The starting design was a 125-residue nanobody that sat against a largely helical face of the translation repressor RelE from Candidatus Termititenax persephonae.

Target sequence: MPKSKPDTELLVQAQEDIRKIVNYLSEQSTLAADNFIQKVWHALDQLALFPESAPVSKNVRLSGEKYRTLVLVYNYLLFYKIHKQTVIVYRILNGKRNYGEFV

Starting design: QVQLVESGGGVVQTGDSLMLSCTVSGHISSGYPVGWFRQTPRKQREFVAAISPAGSFTIYGNSVKGRFTVSRDNAKNMVYLRMNSLKPEDTAVYFCAVLFLVSVSEPTEEDAEYWGQGTQVTVSS

Structure prediction before any mutation:
Amino acid sequence: MPKSKPDTELLVQAQEDIRKIVNYLSEQSTLAADNFIQKVWHALDQLALFPESAPVSKNVRLSGEKYRTLVLVYNYLLFYKIHKQTVIVYRILNGKRNYGEFV
Amino acid sequence: QVQLVESGGGVVQTGDSLMLSCTVSGHISSGYPVGWFRQTPRKQREFVAAISPAGSFTIYGNSVKGRFTVSRDNAKNMVYLRMNSLKPEDTAVYFCAVLFLVSVSEPTEEDAEYWGQGTQVTVSS
Repeated sequence: MPKSKPDTELLVQAQEDIRKIVNYLSEQSTLAADNFIQKVWHALDQLALFPESAPVSKNVRLSGEKYRTLVLVYNYLLFYKIHKQTVIVYRILNGKRNYGEFV
Repeated sequence: QVQLVESGGGVVQTGDSLMLSCTVSGHISSGYPVGWFRQTPRKQREFVAAISPAGSFTIYGNSVKGRFTVSRDNAKNMVYLRMNSLKPEDTAVYFCAVLFLVSVSEPTEEDAEYWGQGTQVTVSS
């Protein structure tokens, strides 16, 4: 069986997280919003090639549910799981908040 | 400055395949995320497909999923759209553009910039 590239899906909530973050950053700096967008695209490329490249979450509950955390930029974290051959992005949240309540 | 140029359009029959090319030029060491859109007369541009900067992540519009494949060769600064099982409904001018907003459900023309001039695809019944 040839190795296949895993499918990648972003849940609706993750897409909304991105839009809210981009809106917030754009009010501060157009360059910051653009940089965040580029980092998200880079992360999607990374996960498509190397789905296990980010560590399992340090939060006890999220670790037990096998969430992985990928660091973006400006303290934002991307939370995802791997299910068979699919990477599922659940949320993108600020790492300074108590994100365990929102994942 | 970033410039995109489409090529490879033409007249084909229902059921045929066709491959479009988008040449991406500019002073950038890494690839851009690129989207394909299409437009018929009197309609807004419809999202077709998109590909991430390294080419590892792709998005397809619902009307083309399973029939079209987007790919890229960054060494050649090329993005490709392979269109299989073509239908008369696929008749349109096809454009490539750079995507600057991450919307993985369905980008719109407002999410894109640096549009090419377009290449006509006509599918006869």

All structures were computed, and every statement about binding is a prediction drawn from a modelled interface rather than a measurement. Numbering runs sequentially along each chain and follows no antibody scheme.

Target W41 lay at the centre of the site, surrounded by binder P33 from CDR1, S52, P53 and F57 from CDR2, and V102 from CDR3. Beside it, target D45 formed hydrogen bonds with binder S52 and, through the backbone, A54 and S56. Further along CDR3, V104 rested on target L10 and Q15, and binder S105 hydrogen-bonded to that glutamine. Each trial modified the best design so far, called the parent.

## Trial 1: S56T

Following S56T in CDR2, the complex showed impaired predicted binding. The serine had lain against target D45 and L49, with a backbone hydrogen bond to D45, whereas the variant could not be placed reliably. Threonine keeps the hydroxyl but branches next to the backbone, which may have strained this turn.

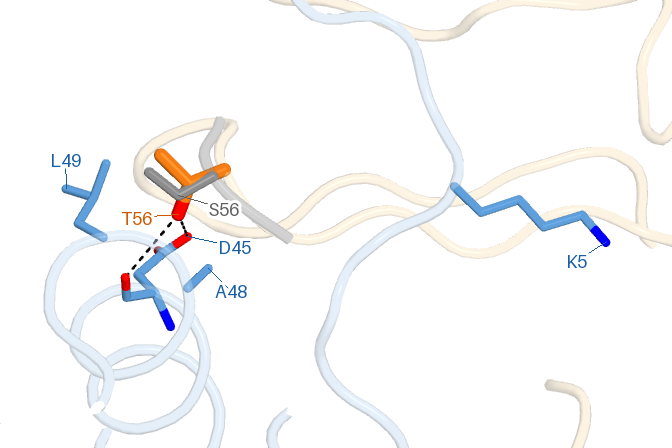
S56T near target K5, D45, A48 and L49, with the old side chain gray, the new one orange and target residues blue. In every panel, a dashed line is a polar contact in that particular model; only those that persist from model to model count as bonds in the text.

## Trial 2: S52T

The S52T variant was expected to bind more weakly than the parent. In CDR2, S52 had both touched target W41 and hydrogen-bonded to D45. No dependable arrangement emerged with threonine, suggesting little room for an added methyl group between those target residues.

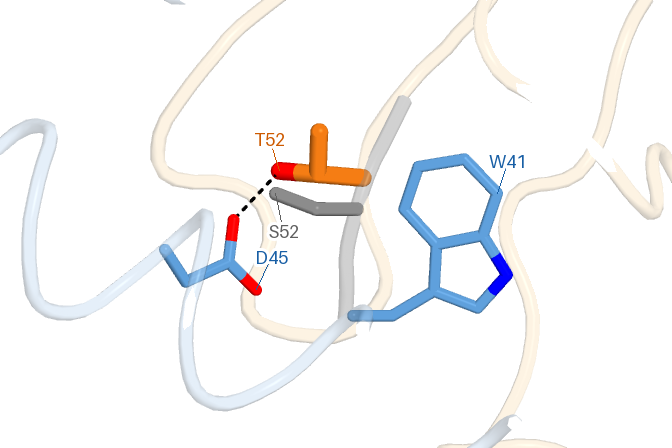
S52T beside target W41 and D45.

## Trial 3: A54T, S56T and F57Y

Owing to the CDR2 substitutions A54T, S56T and F57Y, the modelled complex weakened. Binder A54 and S56 had held target D45, while F57 met target T8, W41 and L44. The variant's position was uncertain. S56T had already been unfavorable alone, so the effects of the other substitutions remained unknown.

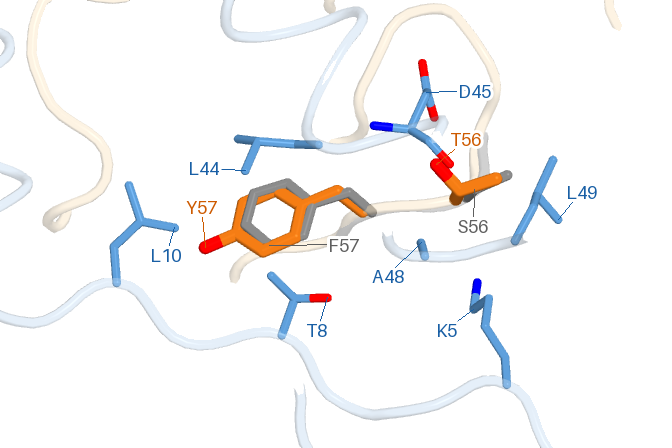
F57Y and S56T laid onto the parent's pose, near target T8, L44, D45 and L49.

## Trial 4: P33D

In the prediction, P33D rendered the binder less sticky toward the target. This CDR1 proline had rested on target W41, and the variant found no well-defined placement. A charged carboxylate was probably a poor replacement for a nonpolar ring against tryptophan.

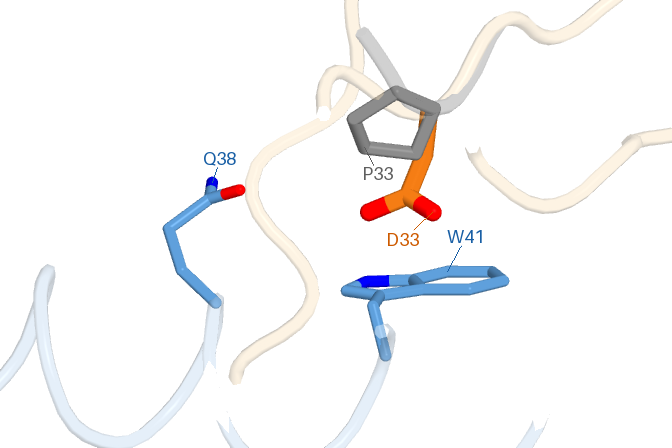
P33D laid onto the parent's pose, beside target Q38 and W41.

## Trial 5: V102L

V102L in CDR3 left the binder's predicted hold on the target about as it was. Valine had contacted target I18, V40 and W41; leucine kept only W41, while binder F57 gained target L10. The longer side chain seemed to redistribute nonpolar contact without net benefit, and the parent was retained.

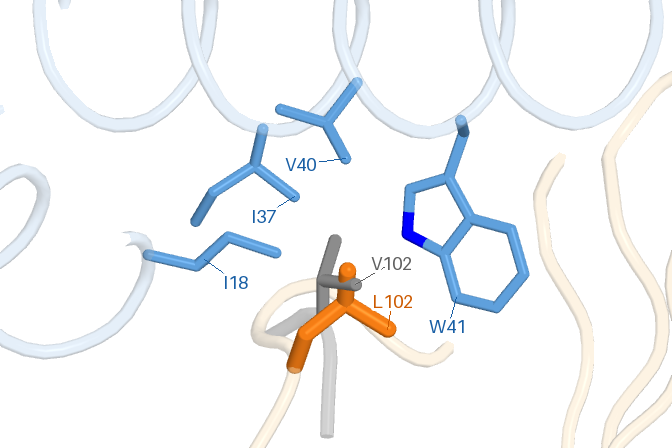
V102L among target I18, I37, V40 and W41.

## Trial 6: L101N

With L101N in CDR3, the binder's computed affinity held roughly steady. Leucine had only grazed target V22 and I37, and asparagine similarly brushed target I18, I37 and W41. Such light contact may explain why a polar side chain was tolerated. The substitution was not kept.

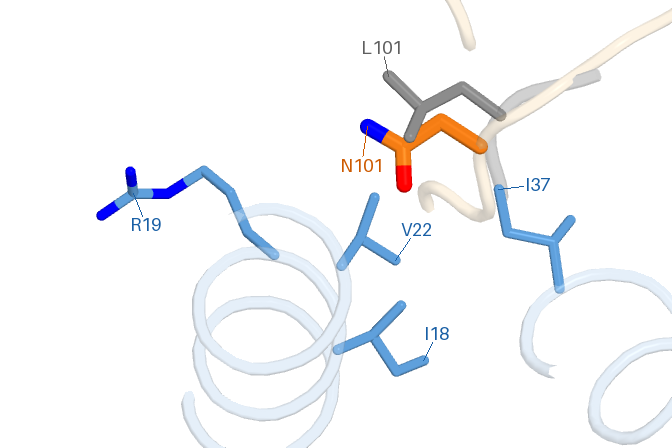
L101N near target I18, R19, V22 and I37.

## Trial 7: P53I, G55S and V104E

Following P53I and G55S in CDR2 and V104E in CDR3, predicted binding was impaired. P53 had leaned on target W41, G55 had skimmed target K5 and D45, and V104 had met target L10 and Q15. The new contacts could not be assigned. An altered turn or a charge beside target L10 could each have contributed.

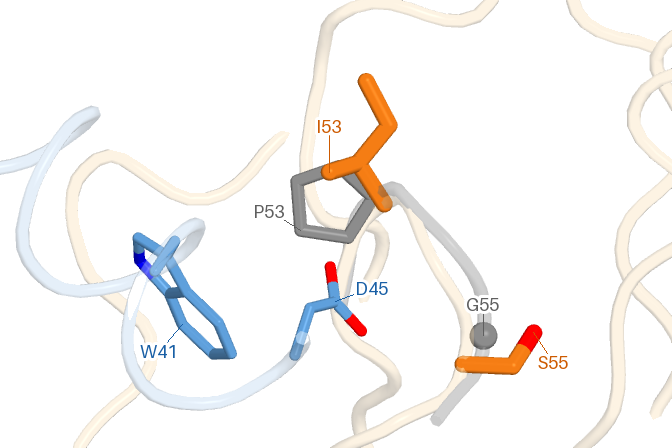
P53I and G55S laid onto the parent's pose, beside target W41 and D45.

## Trial 8: F57D, F100V and S103G

The variant carrying F57D, F100V and S103G was expected to bind more weakly than the parent. In CDR3, F100 and S103 had only glanced off target I37 and R19, respectively, whereas binder F57 had been well seated. No trustworthy complex resulted. Placing aspartate near target L44 and the acidic D45 was a plausible liability, although it was not tested alone.

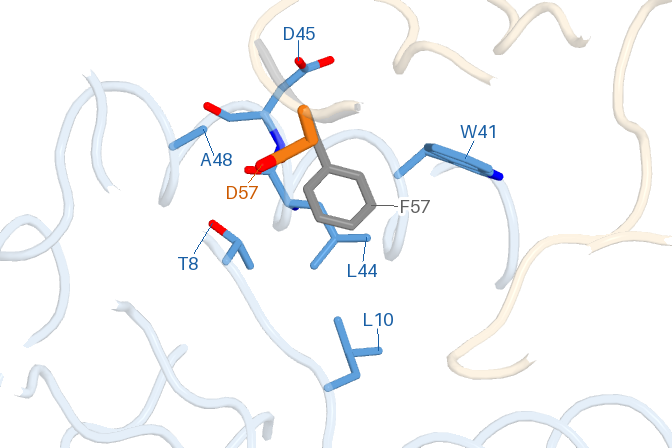
F57D laid onto the parent's pose, near target T8, W41, L44 and D45.

## Trial 9: F57I

Owing to F57I in CDR2, the modelled complex strengthened greatly, and this variant became the parent. Isoleucine preserved contact with target T8 and L44, gave up W41 and reached A48. Elsewhere, binder Y32 met target D34, binder V104 met target T8, and binder L101 gained a backbone hydrogen bond to target W41. A smaller, still hydrophobic side chain apparently allowed the other loops to settle more favorably.

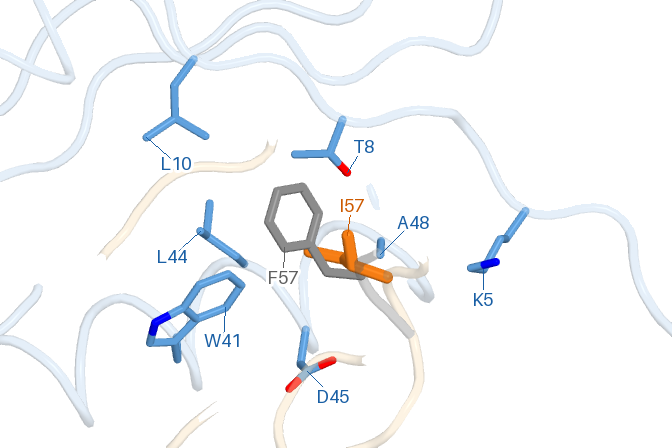
F57I among target T8, W41, L44 and A48.

## Trial 10: V104L

V104L in CDR3 rendered the binder stickier toward the target in the prediction, and it was carried forward with F57I. In the parent, valine lay on target T8, E9 and L10. Leucine kept these and extended to target W41, although binder Y32 lost its packing against target D34. The extra length plausibly let it bridge the target's strand and helix.

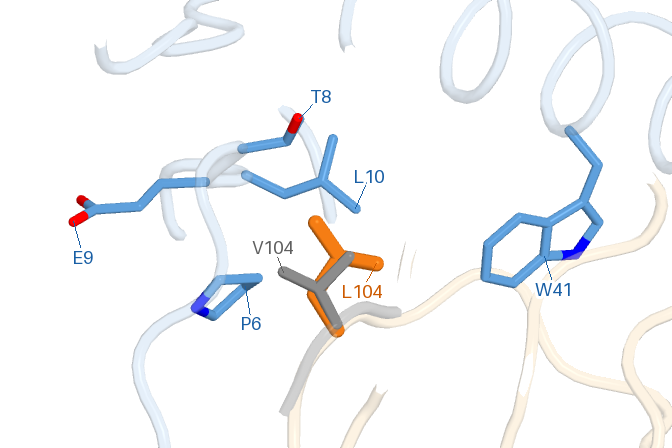
V104L beside target T8, E9, L10 and W41.

## Trial 11: F100P

F100P in CDR3 left the predicted hold looser than the parent's. Phenylalanine had made no consistent target contact in this parent, and proline only brushed target I37. The contacts therefore did not explain the decline.

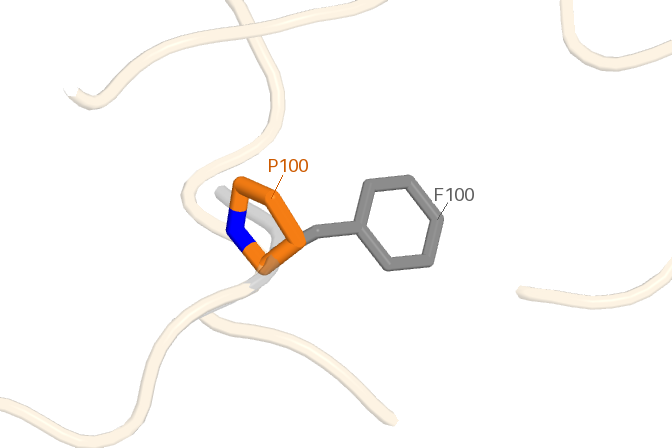
F100P, with no target residue close enough to be drawn.

## Trial 12: P53S, V102F and P107F

When the binder carried P53S in CDR2 with V102F and P107F in CDR3, its computed affinity fell sharply. V102 had nestled among target I18, I37, V40 and W41, with a backbone hydrogen bond to Q15. Binder P53 had touched target W41, while P107 had no lasting partner. The variant lacked a credible placement. Phenylalanine may have overfilled the valine's niche, but losing either proline could also have mattered.

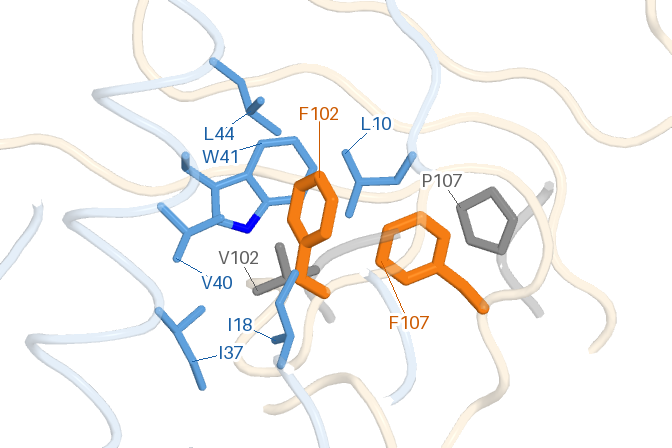
V102F and P107F, with target I18, I37, V40 and W41.

## Trial 13: S56Q, F100P and V102L

Following S56Q in CDR2 with F100P and V102L in CDR3, predicted binding improved, and all three passed into the new parent. Q56 preserved the serine's contacts with target D45 and L49 and added a hydrogen bond to target K5. P100 now lay against target I37 and made a backbone hydrogen bond to W41. L102 kept only target W41 of the valine's partners, binder L101 gained target I37, and binder L104 lost target E9.

Alone, F100P had been unfavorable, and V102L had been neutral in an earlier parent. Glutamine's longer polar reach may have helped, or the CDR3 substitutions may have cooperated, but no variant separated these possibilities.

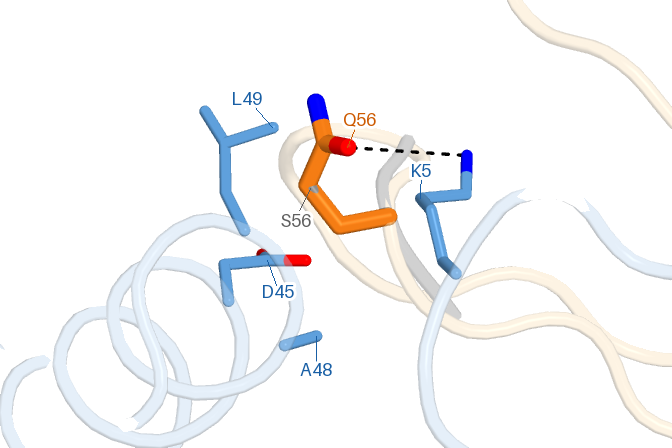
S56Q near target K5, D45, A48 and L49.

## Trial 14: L101V

The L101V variant was expected to bind more weakly than the parent. This CDR3 position exchanged packing against target I37 for a backbone hydrogen bond to target W41, while binder P100 lost its hold on both. Binder L102 gained target I18 and V40, and L104 regained target E9, but these additions apparently did not compensate.

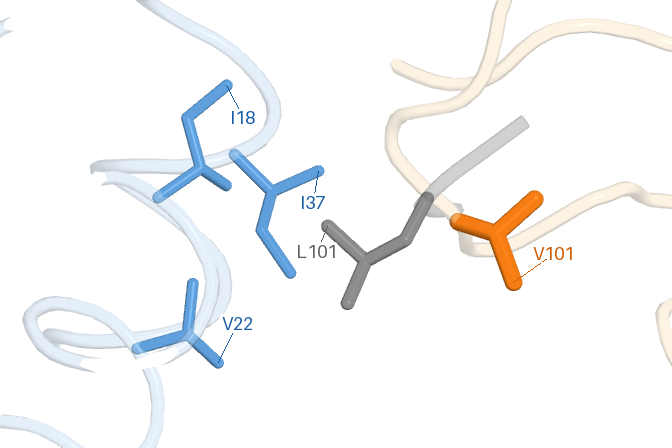
L101V near target I18, V22 and I37.

## Trial 15: G31P, L101F and S103Q

Owing to G31P in CDR1 with L101F and S103Q in CDR3, the modelled complex weakened greatly. Position 31 lost its faint contact with target Q38 and W41. F101 and Q103 only grazed target W41, where their predecessors had rested on I37 and skimmed Q15, respectively. Binder Y32 lost its packing against target I37 and Q38, and P100 also left I37, although L102 gained target V40. Uncovering target I37 may have been costly, but no single substitution could be blamed.

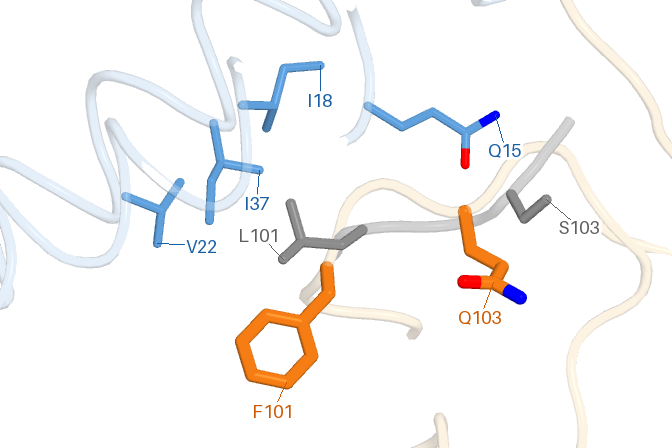
L101F and S103Q near target Q15, I18, V22 and I37.

## Trial 16: G31F

In the prediction, G31F in CDR1 rendered the binder far less sticky. Glycine had scarcely reached target Q38 and W41, whereas phenylalanine took over contact with Q38 from binder Y32. Binder P100 lost target I37 and its hydrogen bond to W41, while L104 regained target E9. The bulky ring seemed to gain its contact by unseating other residues.

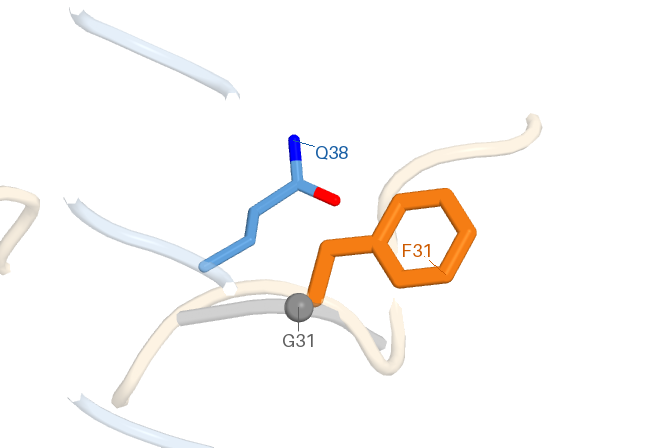
G31F beside target Q38.

## Trial 17: L101V, L102V and E113A

Together, the CDR3 substitutions L101V, L102V and E113A left the predicted hold about as it was, and the parent was retained. As in trial 14, V101 traded target I37 for a backbone hydrogen bond to W41, P100 lost both, and L104 regained target E9. Here, however, V102 moved from target W41 to I18, I37 and V40. Renewed cover of I37 may have offset L101V, although an effect of E113A, which lacked stable target contact before and after, could not be excluded.

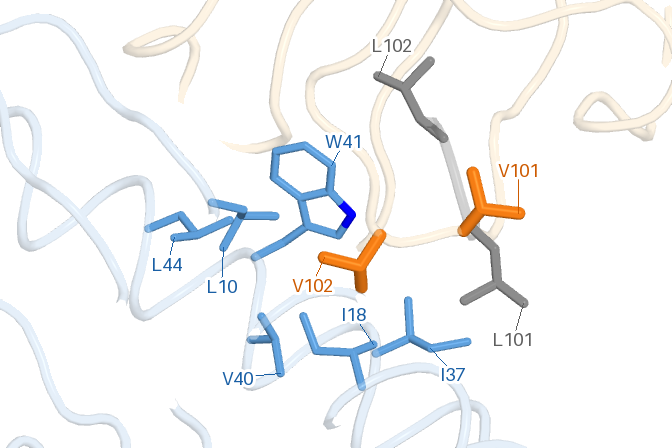
L102V and L101V, with the parent laid onto the new pose, near target I18, I37, V40 and W41.

## The final design and the target's preferences

The best design arose in trial 13. It carried S56Q, F57I, F100P, V102L and V104L, and was predicted to bind far better than the starting design, through a confidently modelled interface.

Final design: QVQLVESGGGVVQTGDSLMLSCTVSGHISSGYPVGWFRQTPRKQREFVAAISPAGQITIYGNSVKGRFTVSRDNAKNMVYLRMNSLKPEDTAVYFCAVLPLLSLSEPTEEDAEYWGQGTQVTVSS

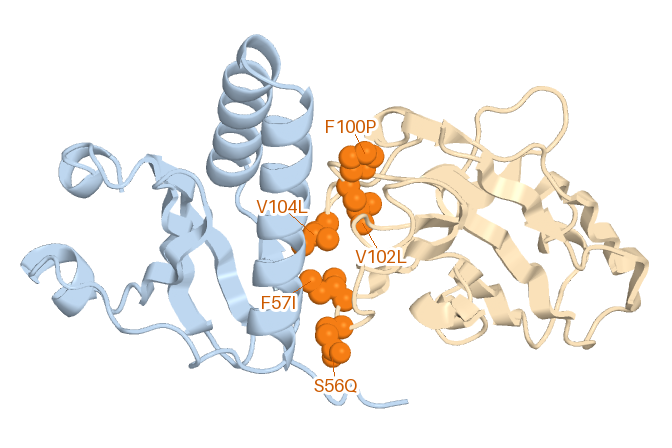
The final complex, with the target pale blue, the binder pale orange and side chains that differ from the start as orange spheres.

The predictions favored a binder that surrounded target W41 with mostly nonpolar side chains and supplied hydrogen bonds to target D45. Binder P33, P53, L102 and L104 served the first purpose, the backbone at A54 and Q56 served the second, and the small S52 served both. The clearest individual gains came from aliphatic residues of suitable size: isoleucine at binder position 57, against target T8 and L44, and leucine at 104, spanning target T8, L10 and W41.

Position 102 accepted valine or leucine. Glutamine at 56, reaching target K5, and proline at 100 were favored only as part of a combination. In that setting, the predictions favored keeping target I37 covered by binder Y32, P100 and L101, with glycine retained at 31. They disfavored threonine at 52 or 56, aspartate at 33, phenylalanine at 31 and valine alone at 101. Acidic residues at 57 or 104 and aromatic rings at 101 or 102 also appeared best avoided, although that evidence came only from combined substitutions.